Q: The target is a bacterial serine-threonine/tyrosine-protein kinase catalytic domain-containing protein: MLYAIDKMEKITNVPYRNNYVKWTSRLSPTEIKAIKDKLNGMITEKDIHTSSWMPGKDWSGTVFMPIYEKACVKNVEVAAMCFGLILWEVMMERPEAWAFGRYKMNEIPIEGMTYFRIELPSK

The starting binder is a nanobody: QVQLVESGGGLVQAGGSLKVSCAASGRTSSIRAMAWFRQAPGKEREFVSGIIFIGFTFYADSVKGRFTISRDNTKNTVSLQMDSLKPEDTAVYYCAAKGKIYLGYNLPETFAYWGQGTQVTVSS

In silico complex, binder last:
Amino acid sequence: MLYAIDKMEKITNVPYRNNYVKWTSRLSPTEIKAIKDKLNGMITEKDIHTSSWMPGKDWSGTVFMPIYEKACVKNVEVAAMCFGLILWEVMMERPEAWAFGRYKMNEIPIEGMTYFRIELPSK
Amino acid sequence: QVQLVESGGGLVQAGGSLKVSCAASGRTSSIRAMAWFRQAPGKEREFVSGIIFIGFTFYADSVKGRFTISRDNTKNTVSLQMDSLKPEDTAVYYCAAKGKIYLGYNLPETFAYWGQGTQVTVSS
């Protein structure tokens, strides 16, 4: 579950929806599952810095390579954004509570997002 | 262990300004949120303002637009700039810190570490 901590609101959508759908439609269900399984396997209780998890300029030999080659047609900047959006969706789908860190929408891009664990109010 | 020490309290006339500061020491790497609470004589301790490690700030409605919380370069010191002060702002101001982030940010029982307090007095 992903929350906007400043608004105390649960996140229910992926931003840049038209681009996200366009890019991810070029991936097979098997590729999407492998990507999400890898991301889920990397998640711990520690803070997540999206840029530390994505491939840099060389995506070869990673489970994430279809993002670069297929979804984003070998555009590194678009691949970084698409990676960030896939991770955002994964964080929405997690059973535990997470929040994300950005000062303003245009100051921290999705590929530079930080995720951190939060506690929900007790009943 | 974490120790918190407030400073900068004093006497100021209504409409004036004052800055209080909180220095954290000890195992400060465990701190993820810091806040200011205040307690006037005969009243319960109330939330004033908070800041979390990524820079999000929170304010009680009674101080919003007049008070500004900030963190300095070291992240070990948090300050509260108090402008347009009113006699109702007279209280002991406490610094508090915690290692966990909650969706609700203003509950004193979630804070593990507390300072001794600094007196702020606003005269009419």

How does it sit on the target?

A: In the binder's CDR3, Ile101 and Leu103 form backbone hydrogen bonds with target Glu119, against which binder Lys100 and Tyr102 also rest. Ile101 touches target Phe116 and Ile118, while Leu103 nestles among target Tyr3, Met8, Ile118 and Leu120. In CDR2, Ile52, Phe53 and Ile54 gather around target Phe116, and Arg32 in CDR1 forms a salt bridge with target Asp47. Numbering is sequential along each chain, not by an antibody scheme. All structures and effects on binding here are computational predictions, not measurements.

Q: What does F53L/I54L/F56M/Y102L do?

A: It is predicted to diminish binding sharply. The binder gives up three aromatic rings: Phe53 against target Asp47 and Phe116, Phe56 against target Ile5 and Arg102, and Tyr102 against target Glu119. Losing those broad surfaces may matter, but no reliable pose emerges to show the new contacts.

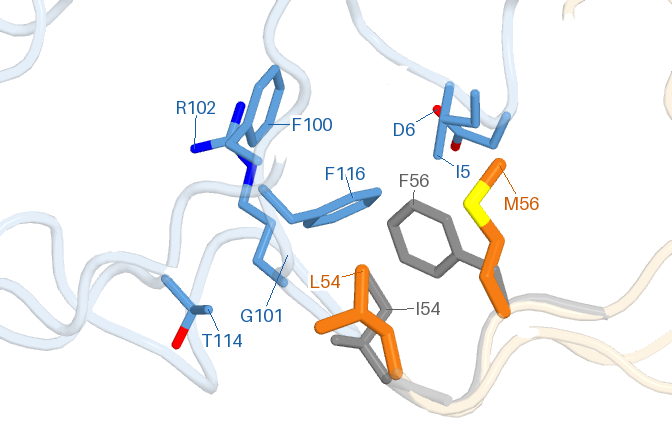
I54L/F56M overlaid on the earlier pose near target Ile5, Arg102 and Phe116, with old side chains gray, new ones orange and target residues blue. In every panel, a dashed line is a polar contact in that particular model; the text follows the consensus of the predictions, so the two can differ.

Q: How about F56L/I101F/L103R/Y105I?

A: This candidate is expected to diminish binding greatly. The pose shifts, and although binder Phe101 keeps its backbone bond, Arg103 loses its own and trades leucine's hydrophobic neighbors for target Pro121. A charge probably suits that greasy patch poorly, though binder Leu56 also loses most of its packing.

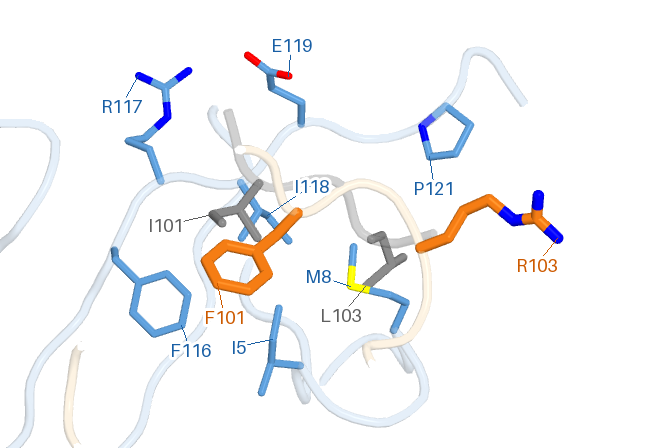
I101F/L103R beside target Phe116, Ile118, Glu119 and Pro121.

Q: What happens with R32S/Y102F/L103M/Y105I?

A: Predicted binding diminishes steeply. Serine cannot reproduce binder Arg32's salt bridge to target Asp47, and methionine brings a more flexible chain to the Leu103 site. Either could contribute, but the binder cannot be placed with confidence.

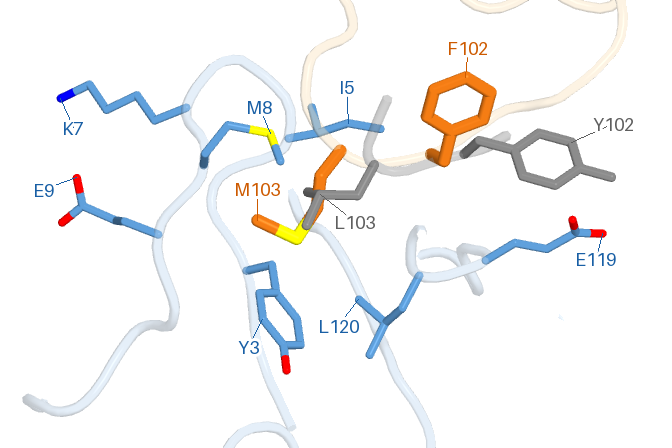
L103M/Y102F with target Tyr3, Met8, Glu119 and Leu120.

Q: And F53V/F56L/Y102R/G104N?

A: These substitutions are predicted to diminish binding. Binder Arg102 and Lys100 both gain salt bridges to target Glu119. However, position 53 leaves target Asp47 and Phe116 for Ile48, and position 56 leaves target Ile5 and Arg102 for Phe116. The added charge pairing apparently fails to offset the rearranged CDR2 packing.

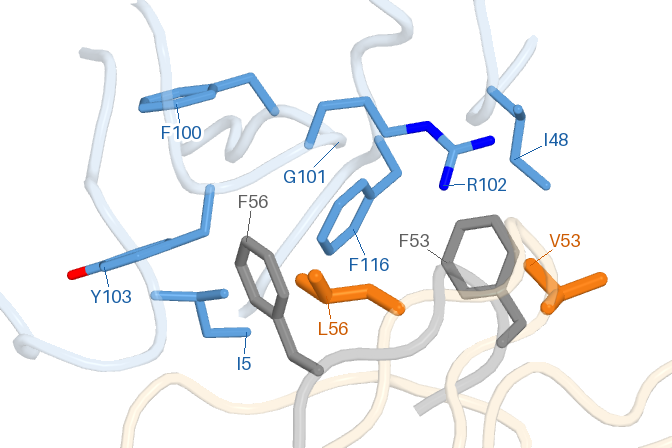
F56L/F53V among target Ile5, Ile48, Arg102 and Phe116.

Q: What follows from I52P/K100L/I101S/Y102E?

A: Computed binding is greatly diminished. There is no dependable pose, so only general chemistry offers clues. Serine removes binder Ile101's hydrophobic bulk from target Phe116 and Ile118, while losing Lys100 and adding Glu102 makes the loop more negative beside target Glu119.

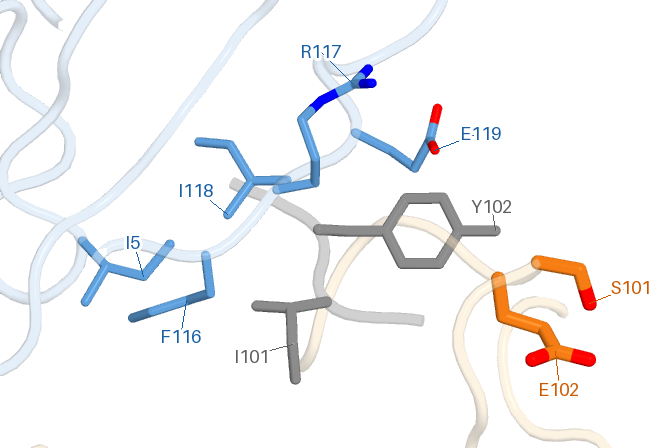
I101S/Y102E laid onto the earlier pose, near target Phe116, Ile118 and Glu119.

Q: How does I54P/I101T/Y102K/G104Q fare?

A: It is predicted to diminish binding by a wide margin. Two binder isoleucines that touch target Phe116 give way to a backbone-constraining proline and a smaller, polar threonine. That may erode the hydrophobic contact, although the new arrangement is too uncertain to read.

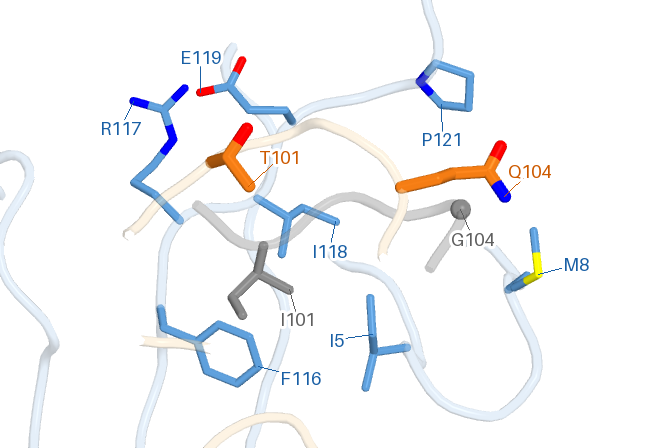
I101T/G104Q superimposed on the earlier pose, with target Met8, Phe116, Ile118 and Pro121.

Q: What about F53W/I54V/F58Y/Y102N?

A: The prediction is strongly diminished binding. Binder Val54 reaches target Asp47, Thr114 and Phe116, and binder Tyr58 settles against target Ile5 and Asp6. Yet the binder's bulky Trp53 finds no stable partner, and its Leu103 loses the backbone bond to target Glu119. These losses seem to outweigh the extra packing.

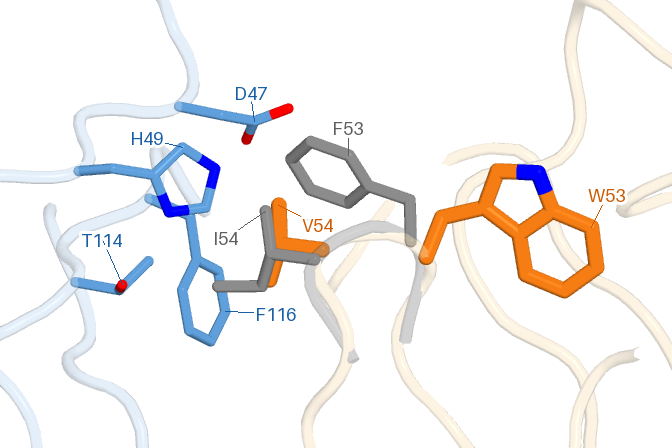
I54V/F53W near target Asp47, Thr114 and Phe116, with the old binder laid onto the new pose.

Q: What does I52Y do alone?

A: It is expected to diminish binding. Tyrosine still touches target Phe116, and binder Phe56 now does too, but neighboring Phe53 loses hold of target Asp47 and Phe116. The larger side chain may crowd the loop, keeping its own contact at a neighbor's expense.

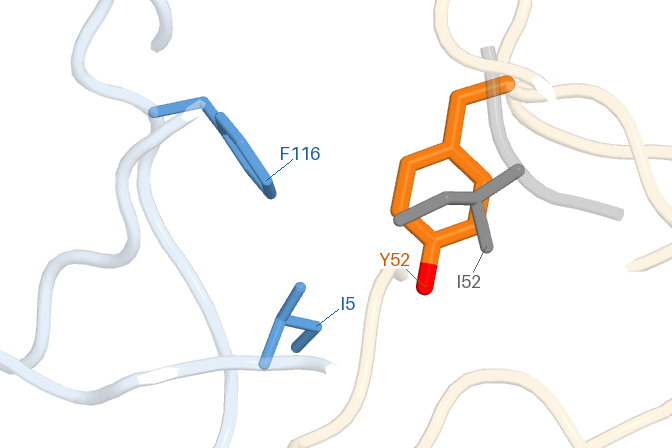
I52Y beside target Ile5 and Phe116.

Q: And R32F/F56M/I101L/L103V?

A: Together they diminish predicted binding severely. The binder loses the charge that pairs with target Asp47, and both aliphatic side chains touching target Ile118 change shape. Staying hydrophobic may not be enough there, but without a trustworthy pose the cause remains open.

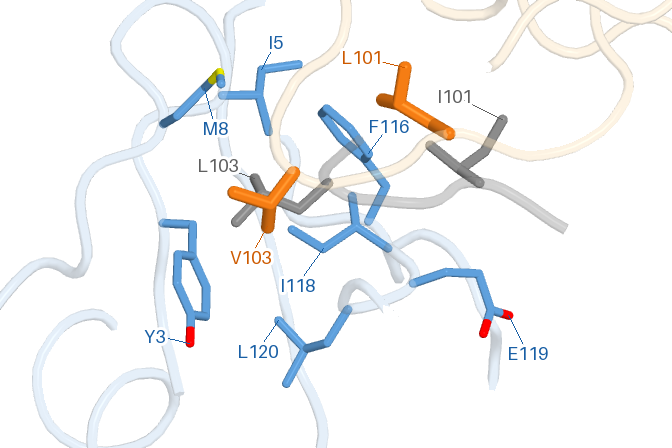
L103V/I101L among target Tyr3, Met8, Phe116 and Ile118.

Q: What comes of F58D/Y102Q/L103F/G104Y?

A: Binding is predicted to diminish substantially. Larger rings replace the binder's closely surrounded Leu103 and its tiny Gly104, and a negative charge arrives where binder Phe58 brushes target Ile5 and Asp6. Crowding and repulsion are plausible, though no well-defined complex confirms either.

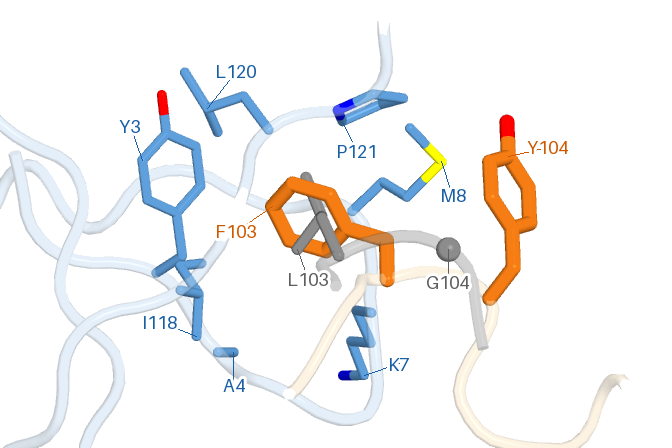
L103F/G104Y with target Tyr3, Met8, Leu120 and Pro121.

Q: How does R32Y/I52V/F58L/Y102F compare?

A: It too is expected to diminish binding heavily. Tyrosine cannot supply the salt bridge to target Asp47, and valine offers target Phe116 less surface than isoleucine. The binder's placement is unresolved, and these effects cannot be separated.

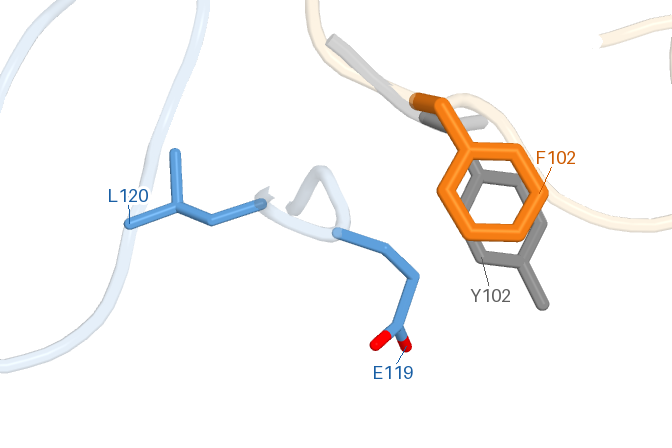
Y102F next to target Glu119 and Leu120.

Q: What about F56V by itself?

A: This one substitution is predicted to diminish binding sharply. Binder Val56 meets target Gly101 instead of Ile5 and Arg102. The binder's Ile54 and Tyr105 gain contacts, but its Phe53 comes away from target Asp47 and Phe116. A short, branched side chain may lack the reach to keep CDR2 seated.

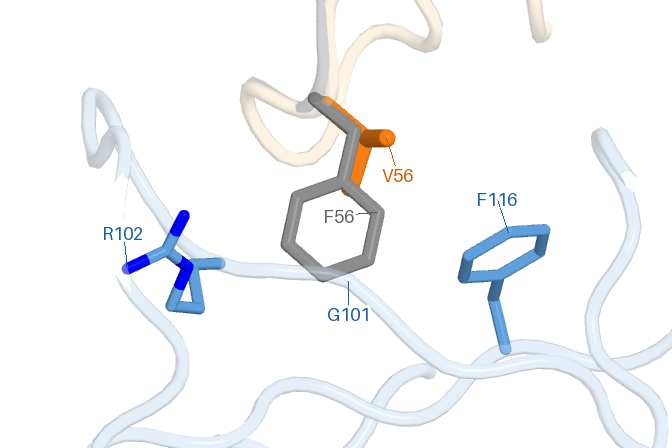
F56V near target Gly101, Arg102 and Phe116, with the old binder overlaid on the new pose.

Q: And F56M by itself?

A: It is predicted to boost binding, and it replaces the starting sequence as the best design so far. Binder Met56 keeps the contact with target Ile5 while releasing Arg102. Binder Ile54 gains packing against target Tyr103 and a backbone hydrogen bond with target Lys104, and binder Tyr105 settles onto target Met8. Methionine may offer the reach that valine lacks, with more flexibility than phenylalanine. Its presence in two earlier candidates shows how a combination can conceal a useful substitution.

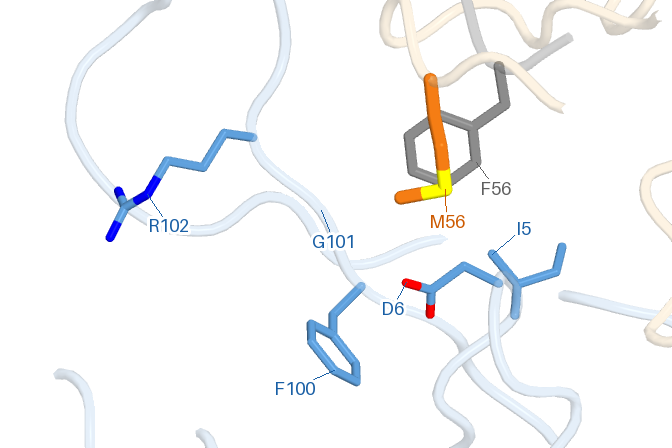
F56M beside target Ile5, Gly101 and Arg102.

Q: From that design, what does M56F/I101M/L103M/G104R do?

A: Predicted binding is greatly diminished. Both new methionines keep their backbone bonds to target Glu119 but lose target Ile118, while binder Arg104 leans on target Met8. The binder also loses Ile54's bond to target Lys104, Ile52's contact with target Phe116 and Lys100's with target Glu119. Undoing Met56 and loosening CDR3's fit could both contribute.

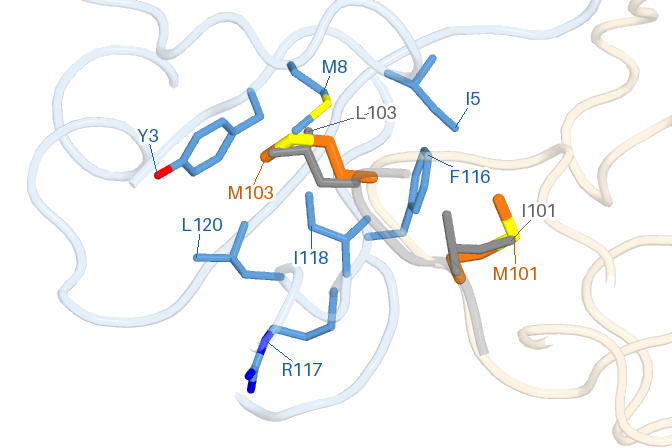
L103M/I101M among target Tyr3, Met8, Phe116 and Ile118.

Q: What happens when A112D is added to the Met56 design?

A: It diminishes computed binding. Neither alanine nor aspartate at this CDR3 position touches the target consistently, so the contacts do not explain the result.

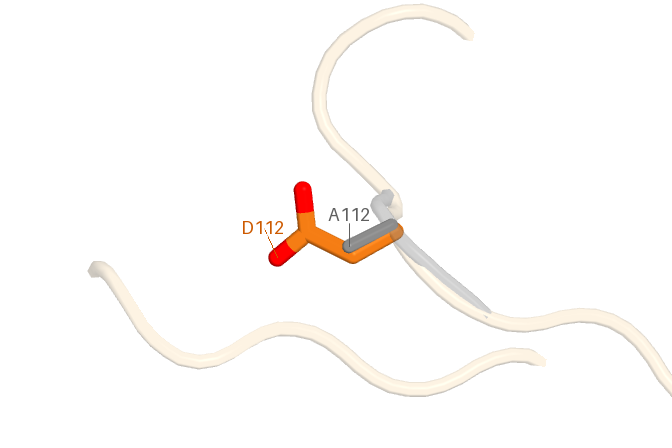
A112D, with no target residue close enough to draw.

Q: And I52L/F53H/K98A/G104R on the Met56 design?

A: This candidate is predicted to boost binding and becomes the best design so far. Binder Leu52 and His53 both stay against target Phe116, and histidine adds a hydrogen bond to target Asp47. A polar ring plausibly suits a spot between an aromatic residue and an acid. Where glycine only grazes target Met8, binder Arg104 lies against target Met8 and Pro121, and binder Leu103 and Tyr105 now reach target Ile5. Binder position 98 makes no lasting contact before or after. Since the substitutions arrive together, none can take the credit alone.

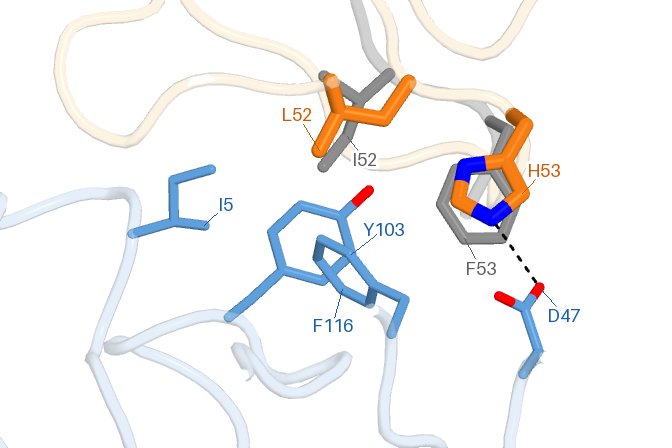
F53H/I52L with target Ile5, Asp47, Tyr103 and Phe116.

Q: Which design is best overall?

A: The one carrying I52L/F53H/F56M/K98A/G104R, which has a confidently modelled interface and is predicted to boost binding greatly over the start. Its sequence is: QVQLVESGGGLVQAGGSLKVSCAASGRTSSIRAMAWFRQAPGKEREFVSGILHIGMTFYADSVKGRFTISRDNTKNTVSLQMDSLKPEDTAVYYCAAAGKIYLRYNLPETFAYWGQGTQVTVSS

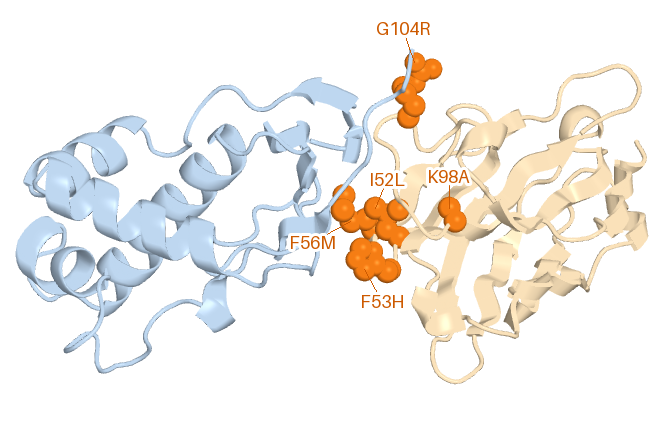
The whole final complex, with the target pale blue, the binder pale orange and side chains that differ from the start as orange spheres.

Q: What does this target want from a binder?

A: The predictions favor a CDR3 whose backbone pairs with target Glu119, with Ile101 and Leu103 covering the hydrophobic surface around target Ile118. Binder Lys100 and Tyr102 rest on that glutamate, and binder Arg32 supplies a positive charge for target Asp47. Every candidate replacing any of these binder residues diminishes predicted binding, although none isolates one position. Binder Arg104 and Tyr105 extend the packing over target Met8.

In CDR2, the predictions favor medium-sized aliphatic side chains at 52 and 54 around target Phe116, a compact ring at 53 that can hydrogen-bond to target Asp47, and a long, flexible methionine at 56 reaching target Ile5. Single substitutions argue against tyrosine at 52, valine at 56 and aspartate at 112. Combinations suggest, less firmly, avoiding tryptophan at 53, small polar residues at 101 and a charge at 103. New contacts seem to help predicted binding only when the packing around target Phe116 and the backbone pairing with target Glu119 survive.